# Reshaping a nanobody against an HPP family protein

The surface this nanobody covers combines a ring-rich loop, short stretches of strand, several histidines and the edges of nearby helices. It belongs to an HPP family protein from Alcanivoracaceae, possibly to a single domain of it. All the structures here are computer models, and every effect on binding is predicted from them, not measured.

Target sequence: MKRIPAISALMTPFPWHLEASGTVAQARTLMMRQGIHHLPVTDSEHQVIGLVTLAALPDTPDALVDWVETVPCVDAHMRADQVLEMMAESHQSVVVIVHHDRLAGIFTWTDVCERFADHLREPFLPPDGDDAA

Starting nanobody: QVQLQESGGGLVQAGGSLRLSCAASGTIFSIIRAGWYRQAPGKEREFVATIGRDGDTLYADSVKGRFTISRDNAKNTVYLQMNSLKPEDTAVYYCAVDIKDEDDKGVFAPYWGQGTQVTVSS

Folding the sequences together gives this model.
């Protein structure tokens, strides 16, 4: 029987992220500099508070916490097919991956597209490394 | 600013053991999470193991029970003990860490090592 991998095998495992004590300006600068569209936000204990999306962040001096969106979090052990079905059915373009409530990674529609493109291609072409977008 | 140096790779016969080390150096940093990934020729990079700040671990199914990740915070070093090695474990093994940047408050940055070769002969 072919085994379906856990989402931890497909996710971006070390995304850039920012503490909730930061600012919108800091988040925007980081996301623009690194070319990413979604930035996980954590507390000082590395527990996930939520996510910010570059397109939704105005150019403002505001505190970051005022703009954090609550997003679905899934456990790193969850089967990848179940995560994909959830994303498709809920129209979610991003999920945050956790292990014991702490940030473990991120999984985005960009990751899905890159993985599927690699599946259709020759096995020797590695995926591009910027999965946090 | 932060550099990762992997060591401990090499050639080993099937059934043998190796211990990989990943030493982080730099001026001001805290390692939050660390992990090991591997890439065999012609294959995508694949997850092996991670360890969190509290010692909480996560393993790929293919290595669970054979590999053990650990960390020594005093030495800023992460280890991967690999037992019962199989030819399919042959790969370049990469260390990765989340580093809390003391200069850019609140930012957590990923760093990756350059890799160490593990070759398991039958």

Numbering runs sequentially along each chain, not by an antibody scheme. Every swap is in the nanobody, and each variant is built on and compared with the incumbent, the best design so far.

## V107D and F108N

Do V107D and F108N leave binding intact? No, they are predicted to impair it. In CDR3, Val107 packs against the target's Trp16, Leu18 and Leu30, while aspartate only grazes the leucines. Asn108 still hydrogen-bonds to the target's His17 but gives up phenylalanine's packing on Glu19. Small polar groups probably suit this largely hydrophobic stretch poorly.

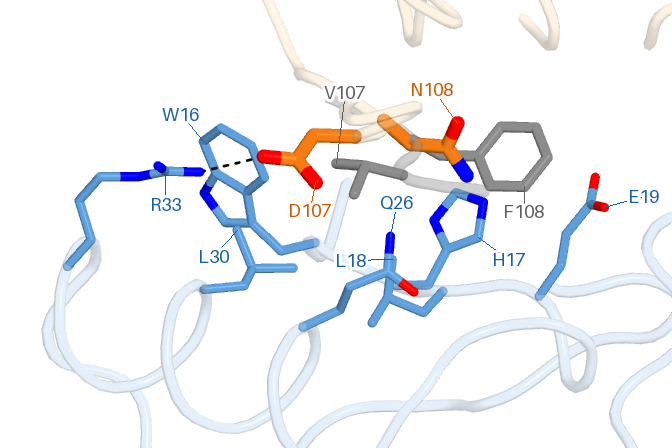
V107D and F108N, old side chains in gray and new in orange, with target residues including Trp16, His17, Leu18 and Glu19 in blue. These views use one predicted model apiece and draw its polar contacts as dashes; the discussion ignores those that don't recur across predictions.

## R33W and K100R

Do R33W and K100R weaken or strengthen the grip? They weaken it greatly in the model. CDR1's Arg33 hydrogen-bonds to the target backbone at Pro13 and Ala104, whereas tryptophan offers only packing. In CDR3, Arg100 keeps lysine's charge but loses its salt bridge to the target's Glu19. Either loss could be responsible.

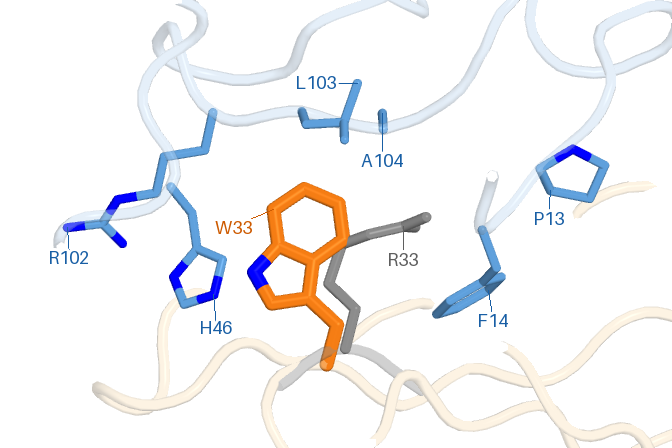
R33W beside the target's Pro13, Phe14, Arg102 and Ala104.

## R33Y, G106P and F108W

Does the variant with R33Y, G106P and F108W bind more tightly than the incumbent? No, predicted binding is weaker. In CDR3, Pro106 adds packing around the target's Leu18 and Gln26, and Trp108 hydrogen-bonds to its Glu19. However, Tyr33 drops arginine's bonds to the target backbone, and the binder's Lys105 lets go of Gln26. These losses may outweigh the gains.

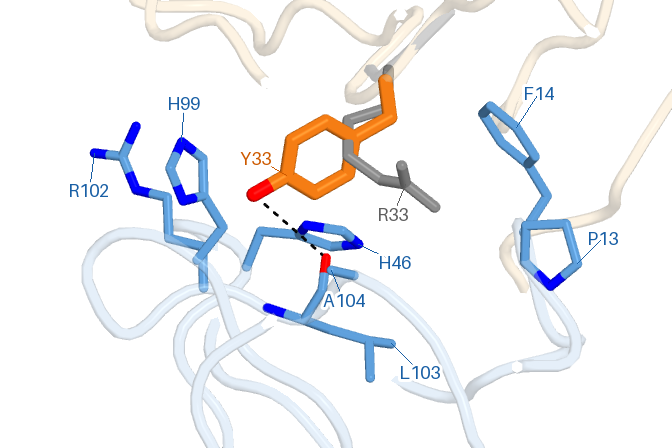
R33Y with the target's Phe14, His46, Arg102 and Leu103.

## G35F and K100N

True or false: the G35F and K100N variant binds less tightly than the incumbent. True, and by a wide predicted margin. CDR1's Gly35 scarcely reaches the target's Phe14. Phenylalanine packs on both Pro13 and Phe14, but the pose shifts and the binder's Tyr37 loses Phe14, which suggests crowding. Neutral Asn100 also forfeits the salt bridge to the target's Glu19.

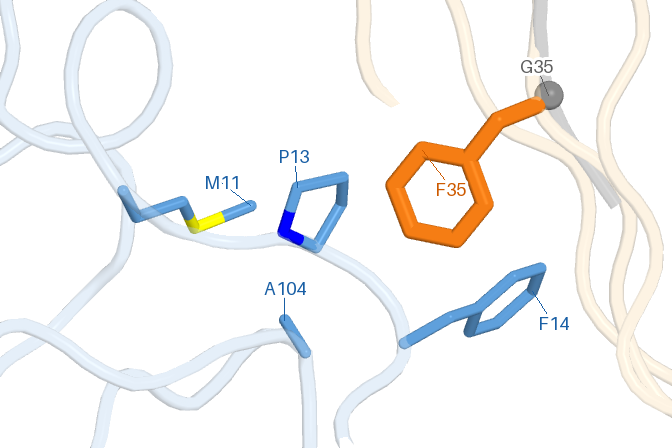
G35F next to the target's Pro13 and Phe14.

## I32A, G52Y and G106P

Do I32A, G52Y and G106P weaken binding? No, predicted binding looks unaffected. In CDR2, where Gly52 has no lasting contact, tyrosine packs on the target's Arg102 and hydrogen-bonds to the backbone of Leu103. Pro106 again adds packing. Yet CDR1's Ala32 nearly loses the target's His46, and the binder's Arg33 loses its bond to Ala104, so the changes may cancel. The starting design stays.

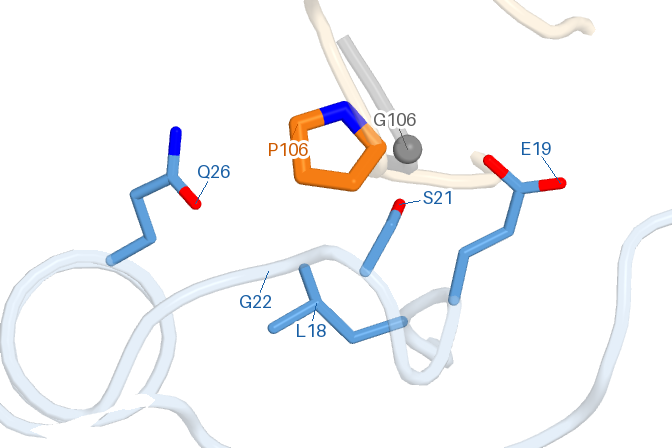
G106P among the target's Leu18, Glu19, Gly22 and Gln26.

## I32T, R33Q and G35T

What happens to binding with I32T, R33Q and G35T? It likely falls sharply. Thr32 keeps the contact with the target's His46, and Gln33 trades arginine's hydrogen bonds for others to His46 and the Leu103 backbone. Thr35 reaches the target's Phe14, but the binder's Tyr37 and Thr50 both lose that ring. Even a modest side chain at 35 may displace its neighbors.

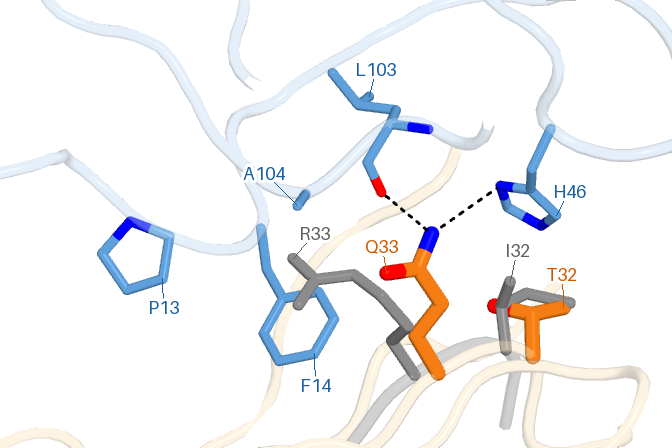
R33Q and I32T near the target's Phe14, His46 and Leu103.

## R33K and P110E

Do R33K and P110E leave binding intact? No, they are expected to impair it severely. The variant has no reliable modelled placement, so its contacts cannot be read. In the incumbent, CDR3's Pro110 rests on the target's Phe14 and Trp16, a plausibly poor home for charged glutamate. Lysine also lacks the forked hydrogen-bonding tip of Arg33.

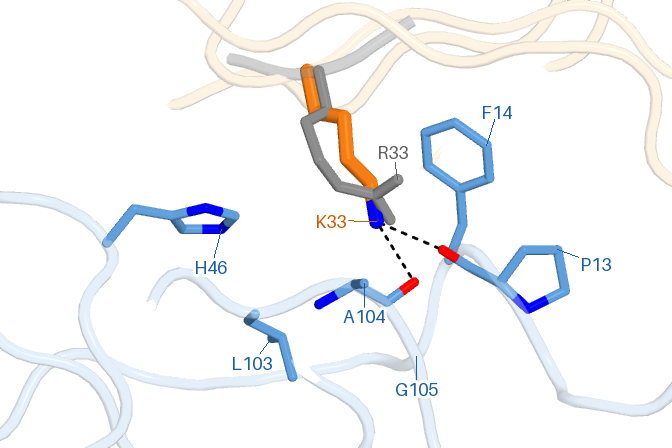
R33K with the target's Pro13, Phe14 and Ala104.

## R33Y, R53I and D56I

Do R33Y, R53I and D56I tighten or loosen the grip? The prediction is that they loosen it. In CDR2, Ile53 loses arginine's salt bridge to the target's Glu45 and its bond to the Ser44 backbone. Ile56 packs on the target's His99 and His100 but cannot hydrogen-bond as aspartate does. With Tyr33 also shedding arginine's bonds, packing seems a poor exchange for so much polar contact.

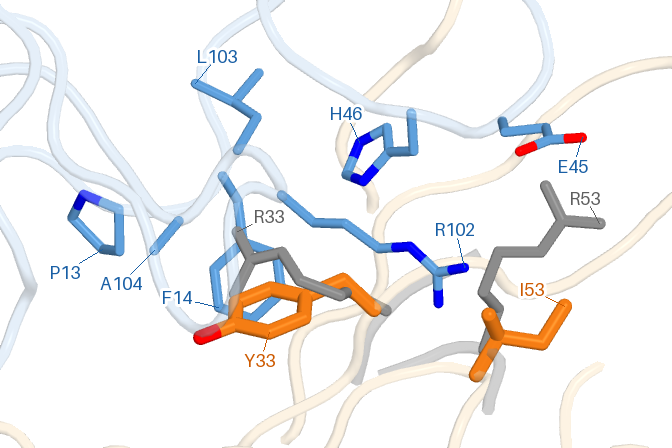
R33Y and R53I near the target's Phe14, Glu45, Arg102 and Ala104.

## I32A and F108W

Does the I32A and F108W variant bind more tightly than the incumbent? Yes, it is predicted to, and it becomes the new incumbent. Trp108 keeps the backbone pairing with the target's His17, reaches His46 and hydrogen-bonds to Glu19, which phenylalanine's ring cannot do. Ala32 still touches His46, and the binder's framework Arg45 gains contacts with the target's Met11 and Pro13. Tryptophan offers the clearer chemical gain, but neither swap is tested alone.

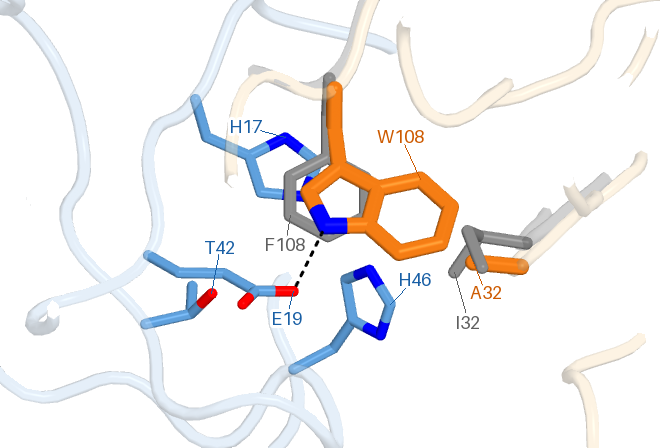
F108W and I32A around the target's His17, Glu19 and His46.

## R33K, L58F and P110L

True or false: R33K, L58F and P110L make the nanobody bind less tightly. True, far less tightly by prediction, and no trustworthy pose emerges. The swaps remove Arg33, enlarge a CDR2 leucine that packs on the target's His77 and His99, and replace Pro110. Leucine is hydrophobic, but it may not reproduce proline's shape or its restraint on the loop.

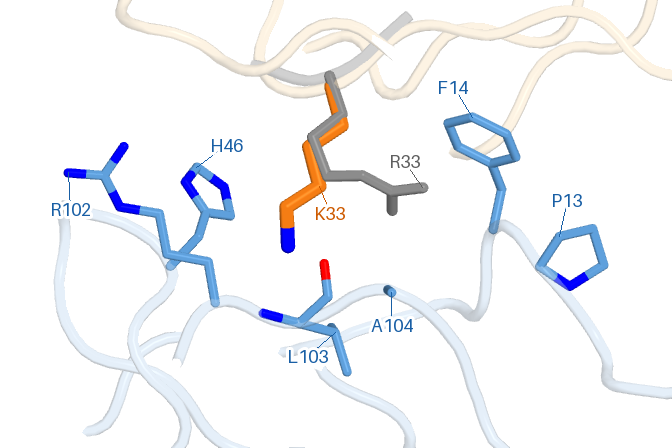
R33K, laid onto the earlier design's pose, by the target's Pro13, Phe14 and Leu103.

## G35M and D98N

Do G35M and D98N weaken binding? Yes, heavily, according to the model. Met35 packs on the target's Pro13 and Phe14, while the binder's Arg33, Tyr37 and Arg45 lose contacts with Pro13. Once more, filling position 35 seems to come at the expense of other residues. In CDR3, Asn98 keeps aspartate's packing on the target's Phe14 but not on His17.

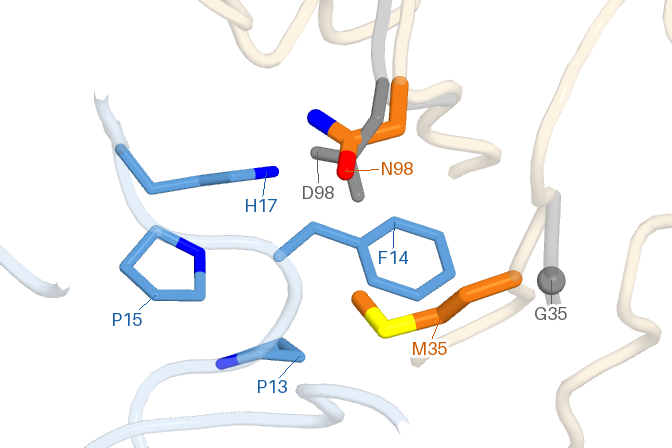
D98N and G35M beside the target's Pro13, Phe14 and His17.

## T57H, G106M and P110I

What happens to binding in the T57H, G106M and P110I variant? It likely drops steeply, and the model finds no convincing pose. In the incumbent, CDR2's Thr57 only brushes the target's His99, and Gly106 pairs with the backbone of its Glu19. Removing Pro110 is the feature shared with the earlier variants that could not be placed, which makes it the leading suspect.

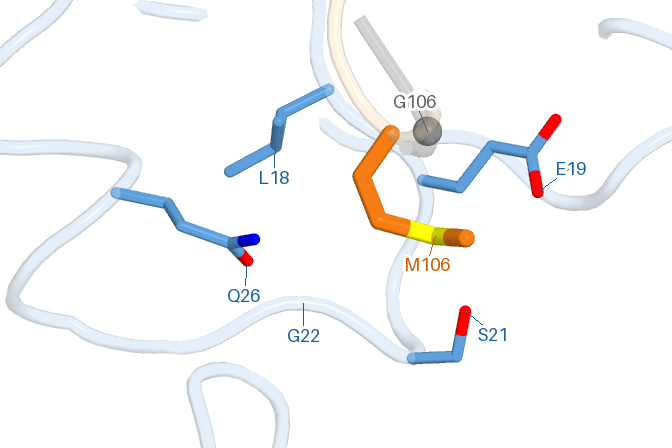
G106M near the target's Leu18, Glu19 and Gln26.

## A32N and G106P

Do A32N and G106P leave binding intact? Yes, and they are predicted to improve it, so both carry forward. Asn32 adds a hydrogen bond to alanine's packing on the target's His46. Pro106 preserves the backbone bond to Glu19 while packing on the target's Leu18, Glu19, Gly22 and Gln26, and its ring may also stiffen CDR3. Since G106P has appeared in weaker and neutral variants too, its value may depend on its company.

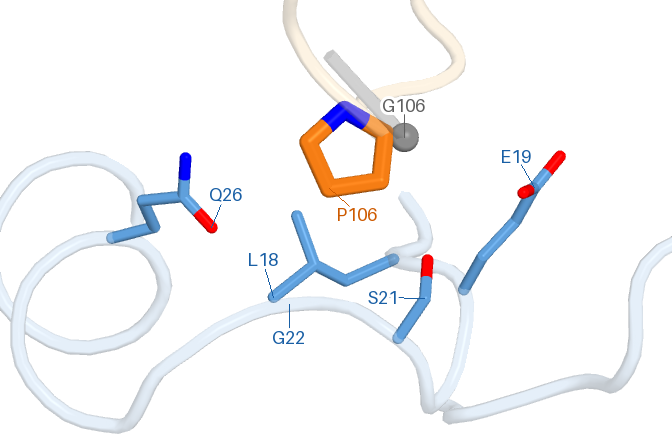
G106P against the target's Leu18, Glu19, Gly22 and Gln26.

## A109L and P110Y

Do A109L and P110Y weaken or strengthen the hold on the target? They weaken it drastically in the prediction, leaving no dependable pose. In the incumbent's CDR3, Ala109 lies against the target's Trp16, and Pro110 against both Trp16 and Phe14. Larger side chains may simply not fit there, or the loop may need proline to hold its shape.

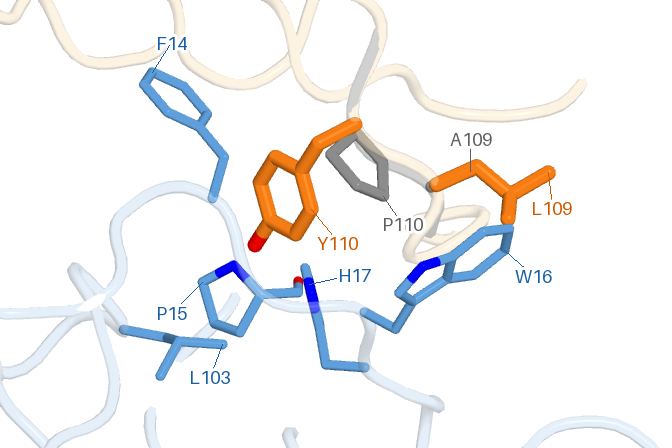
P110Y and A109L, laid onto the earlier design's pose, by the target's Phe14 and Trp16.

## R33Y, G52Y and I99L

Does the R33Y, G52Y and I99L variant bind more tightly than the incumbent? No, predicted binding is essentially unchanged, and the incumbent stays. Tyr33 keeps the target's Phe14 but loses arginine's bond to Ala104. Tyr52 may compensate by bonding to the neighboring Leu103 backbone and packing on the target's His46, His99 and Arg102. CDR3 position 99 has no stable contact before or after, and the binder's Glu44 loses its salt bridge to the target's Arg115.

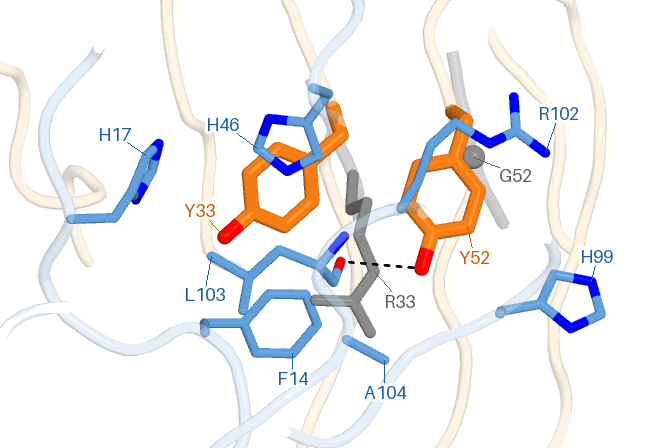
R33Y and G52Y among the target's Phe14, His46, His99, Arg102 and Leu103.

## R33Y, G52Y and K105N

True or false: the R33Y, G52Y and K105N variant binds less tightly than the incumbent. False; it is predicted to bind more tightly and takes over as incumbent. Tyr33 packs on the target's Phe14, and Tyr52 packs on His99 and Arg102 while bonding to the Leu103 backbone. The binder's Asp98 gains a hydrogen bond to the target's His17, and its Trp112 reaches Phe14.

The difference from the previous variant is K105N in place of I99L. Neither CDR3 position holds a steady contact with the target, so their own contacts do not explain the result. An indirect effect on the loop is possible.

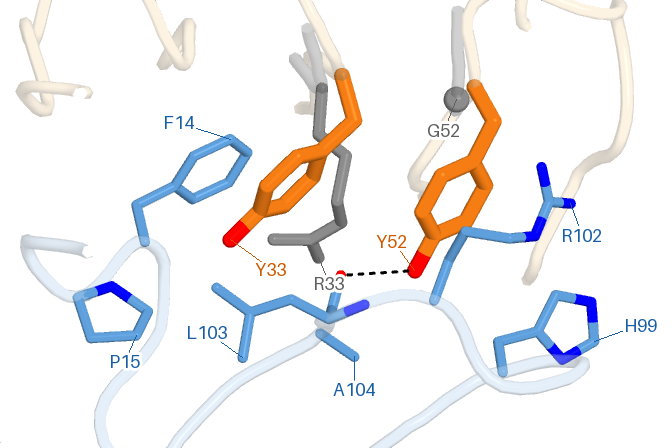
R33Y and G52Y with the target's Phe14, His99, Arg102 and Leu103.

## N32R, Y52P and P106G

Do N32R, Y52P and P106G weaken binding? Yes, the predicted loss is large. Arg32 gains hydrogen bonds and a salt bridge to the target's Glu19. But Pro52 gives up tyrosine's bond to Leu103 and most of its packing, Gly106 loses proline's packing, and the binder's Asp54 loses its salt bridge to the target's Arg102. The new polar contacts apparently cannot cover these losses.

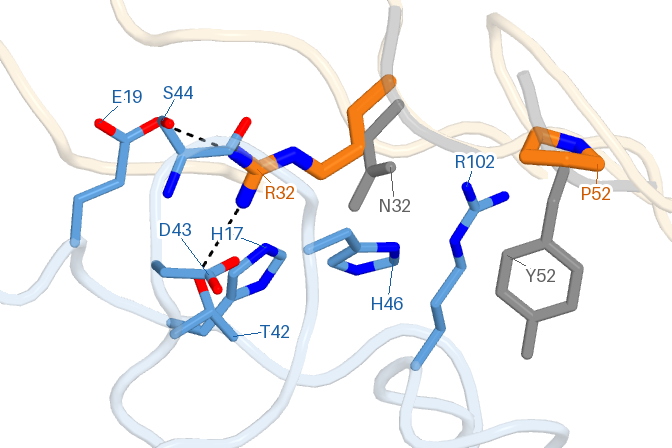
N32R and Y52P near the target's His17, Glu19, His46 and Arg102.

## T57Q and A96L

What happens to binding with T57Q and A96L? It likely goes down. Gln57 keeps threonine's backbone bond to the target's His99, and at the base of CDR3, Leu96 packs on the target's Phe14 as alanine does. However, the binder's Asp98 loses Phe14 and its Trp112 loses Pro13, hinting that leucine crowds this spot.

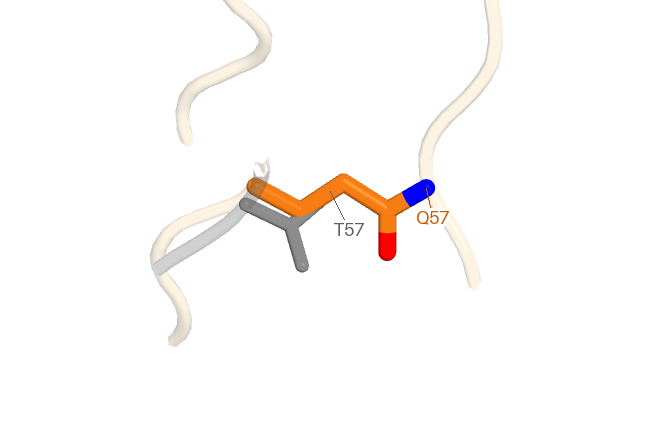
T57Q, with no target residue close enough to be drawn.

## What this target asks of a binder

The best design overall is the incumbent formed by R33Y, G52Y and K105N. Relative to the start it carries I32N, R33Y, G52Y, K105N, G106P and F108W. Its modelled interface is confident, and its predicted binding is far stronger.

Final sequence: QVQLQESGGGLVQAGGSLRLSCAASGTIFSINYAGWYRQAPGKEREFVATIYRDGDTLYADSVKGRFTISRDNAKNTVYLQMNSLKPEDTAVYYCAVDIKDEDDNPVWAPYWGQGTQVTVSS

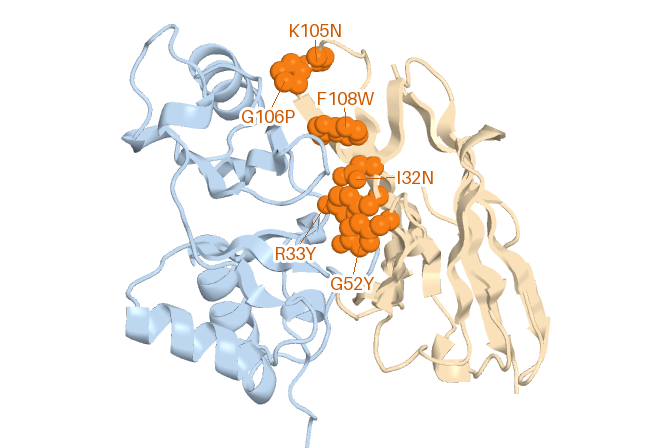
The final complex, with the target in pale blue, the binder in pale orange and side chains that differ from the start as orange spheres.

The predictions favor a close fit around the target's Pro13, Phe14 and Trp16. The binder's Tyr33, Tyr37 and Trp112 supply aromatic packing, while Gly35, Ala96 and Ala109 stay small. Pro110 looks especially worth keeping, since every variant without it lacks a reliable pose, though each also carries other swaps.

Along the target's His17 to Glu19 strand, the models prefer backbone pairing backed by Pro106, hydrophobic Val107 and a hydrogen-bonding aromatic at 108, with Lys100 opposite the target's acidic side chain. Around the target's His99 to Leu103, they favor tyrosine at binder position 52, aspartates at 54 and 56 facing Arg102, and Leu58 for packing. A modest side chain such as Asn32 suits the target's His46.

The predictions argue against adding bulk near the target's Phe14 at binder positions 35, 96 or 110, putting charge at 107, or giving up the polar contacts of Lys100 and CDR2. Replacing Arg33 keeps or improves predicted binding only when tyrosines arrive at both 33 and 52, perhaps because Tyr52 takes over the bond to the target's backbone.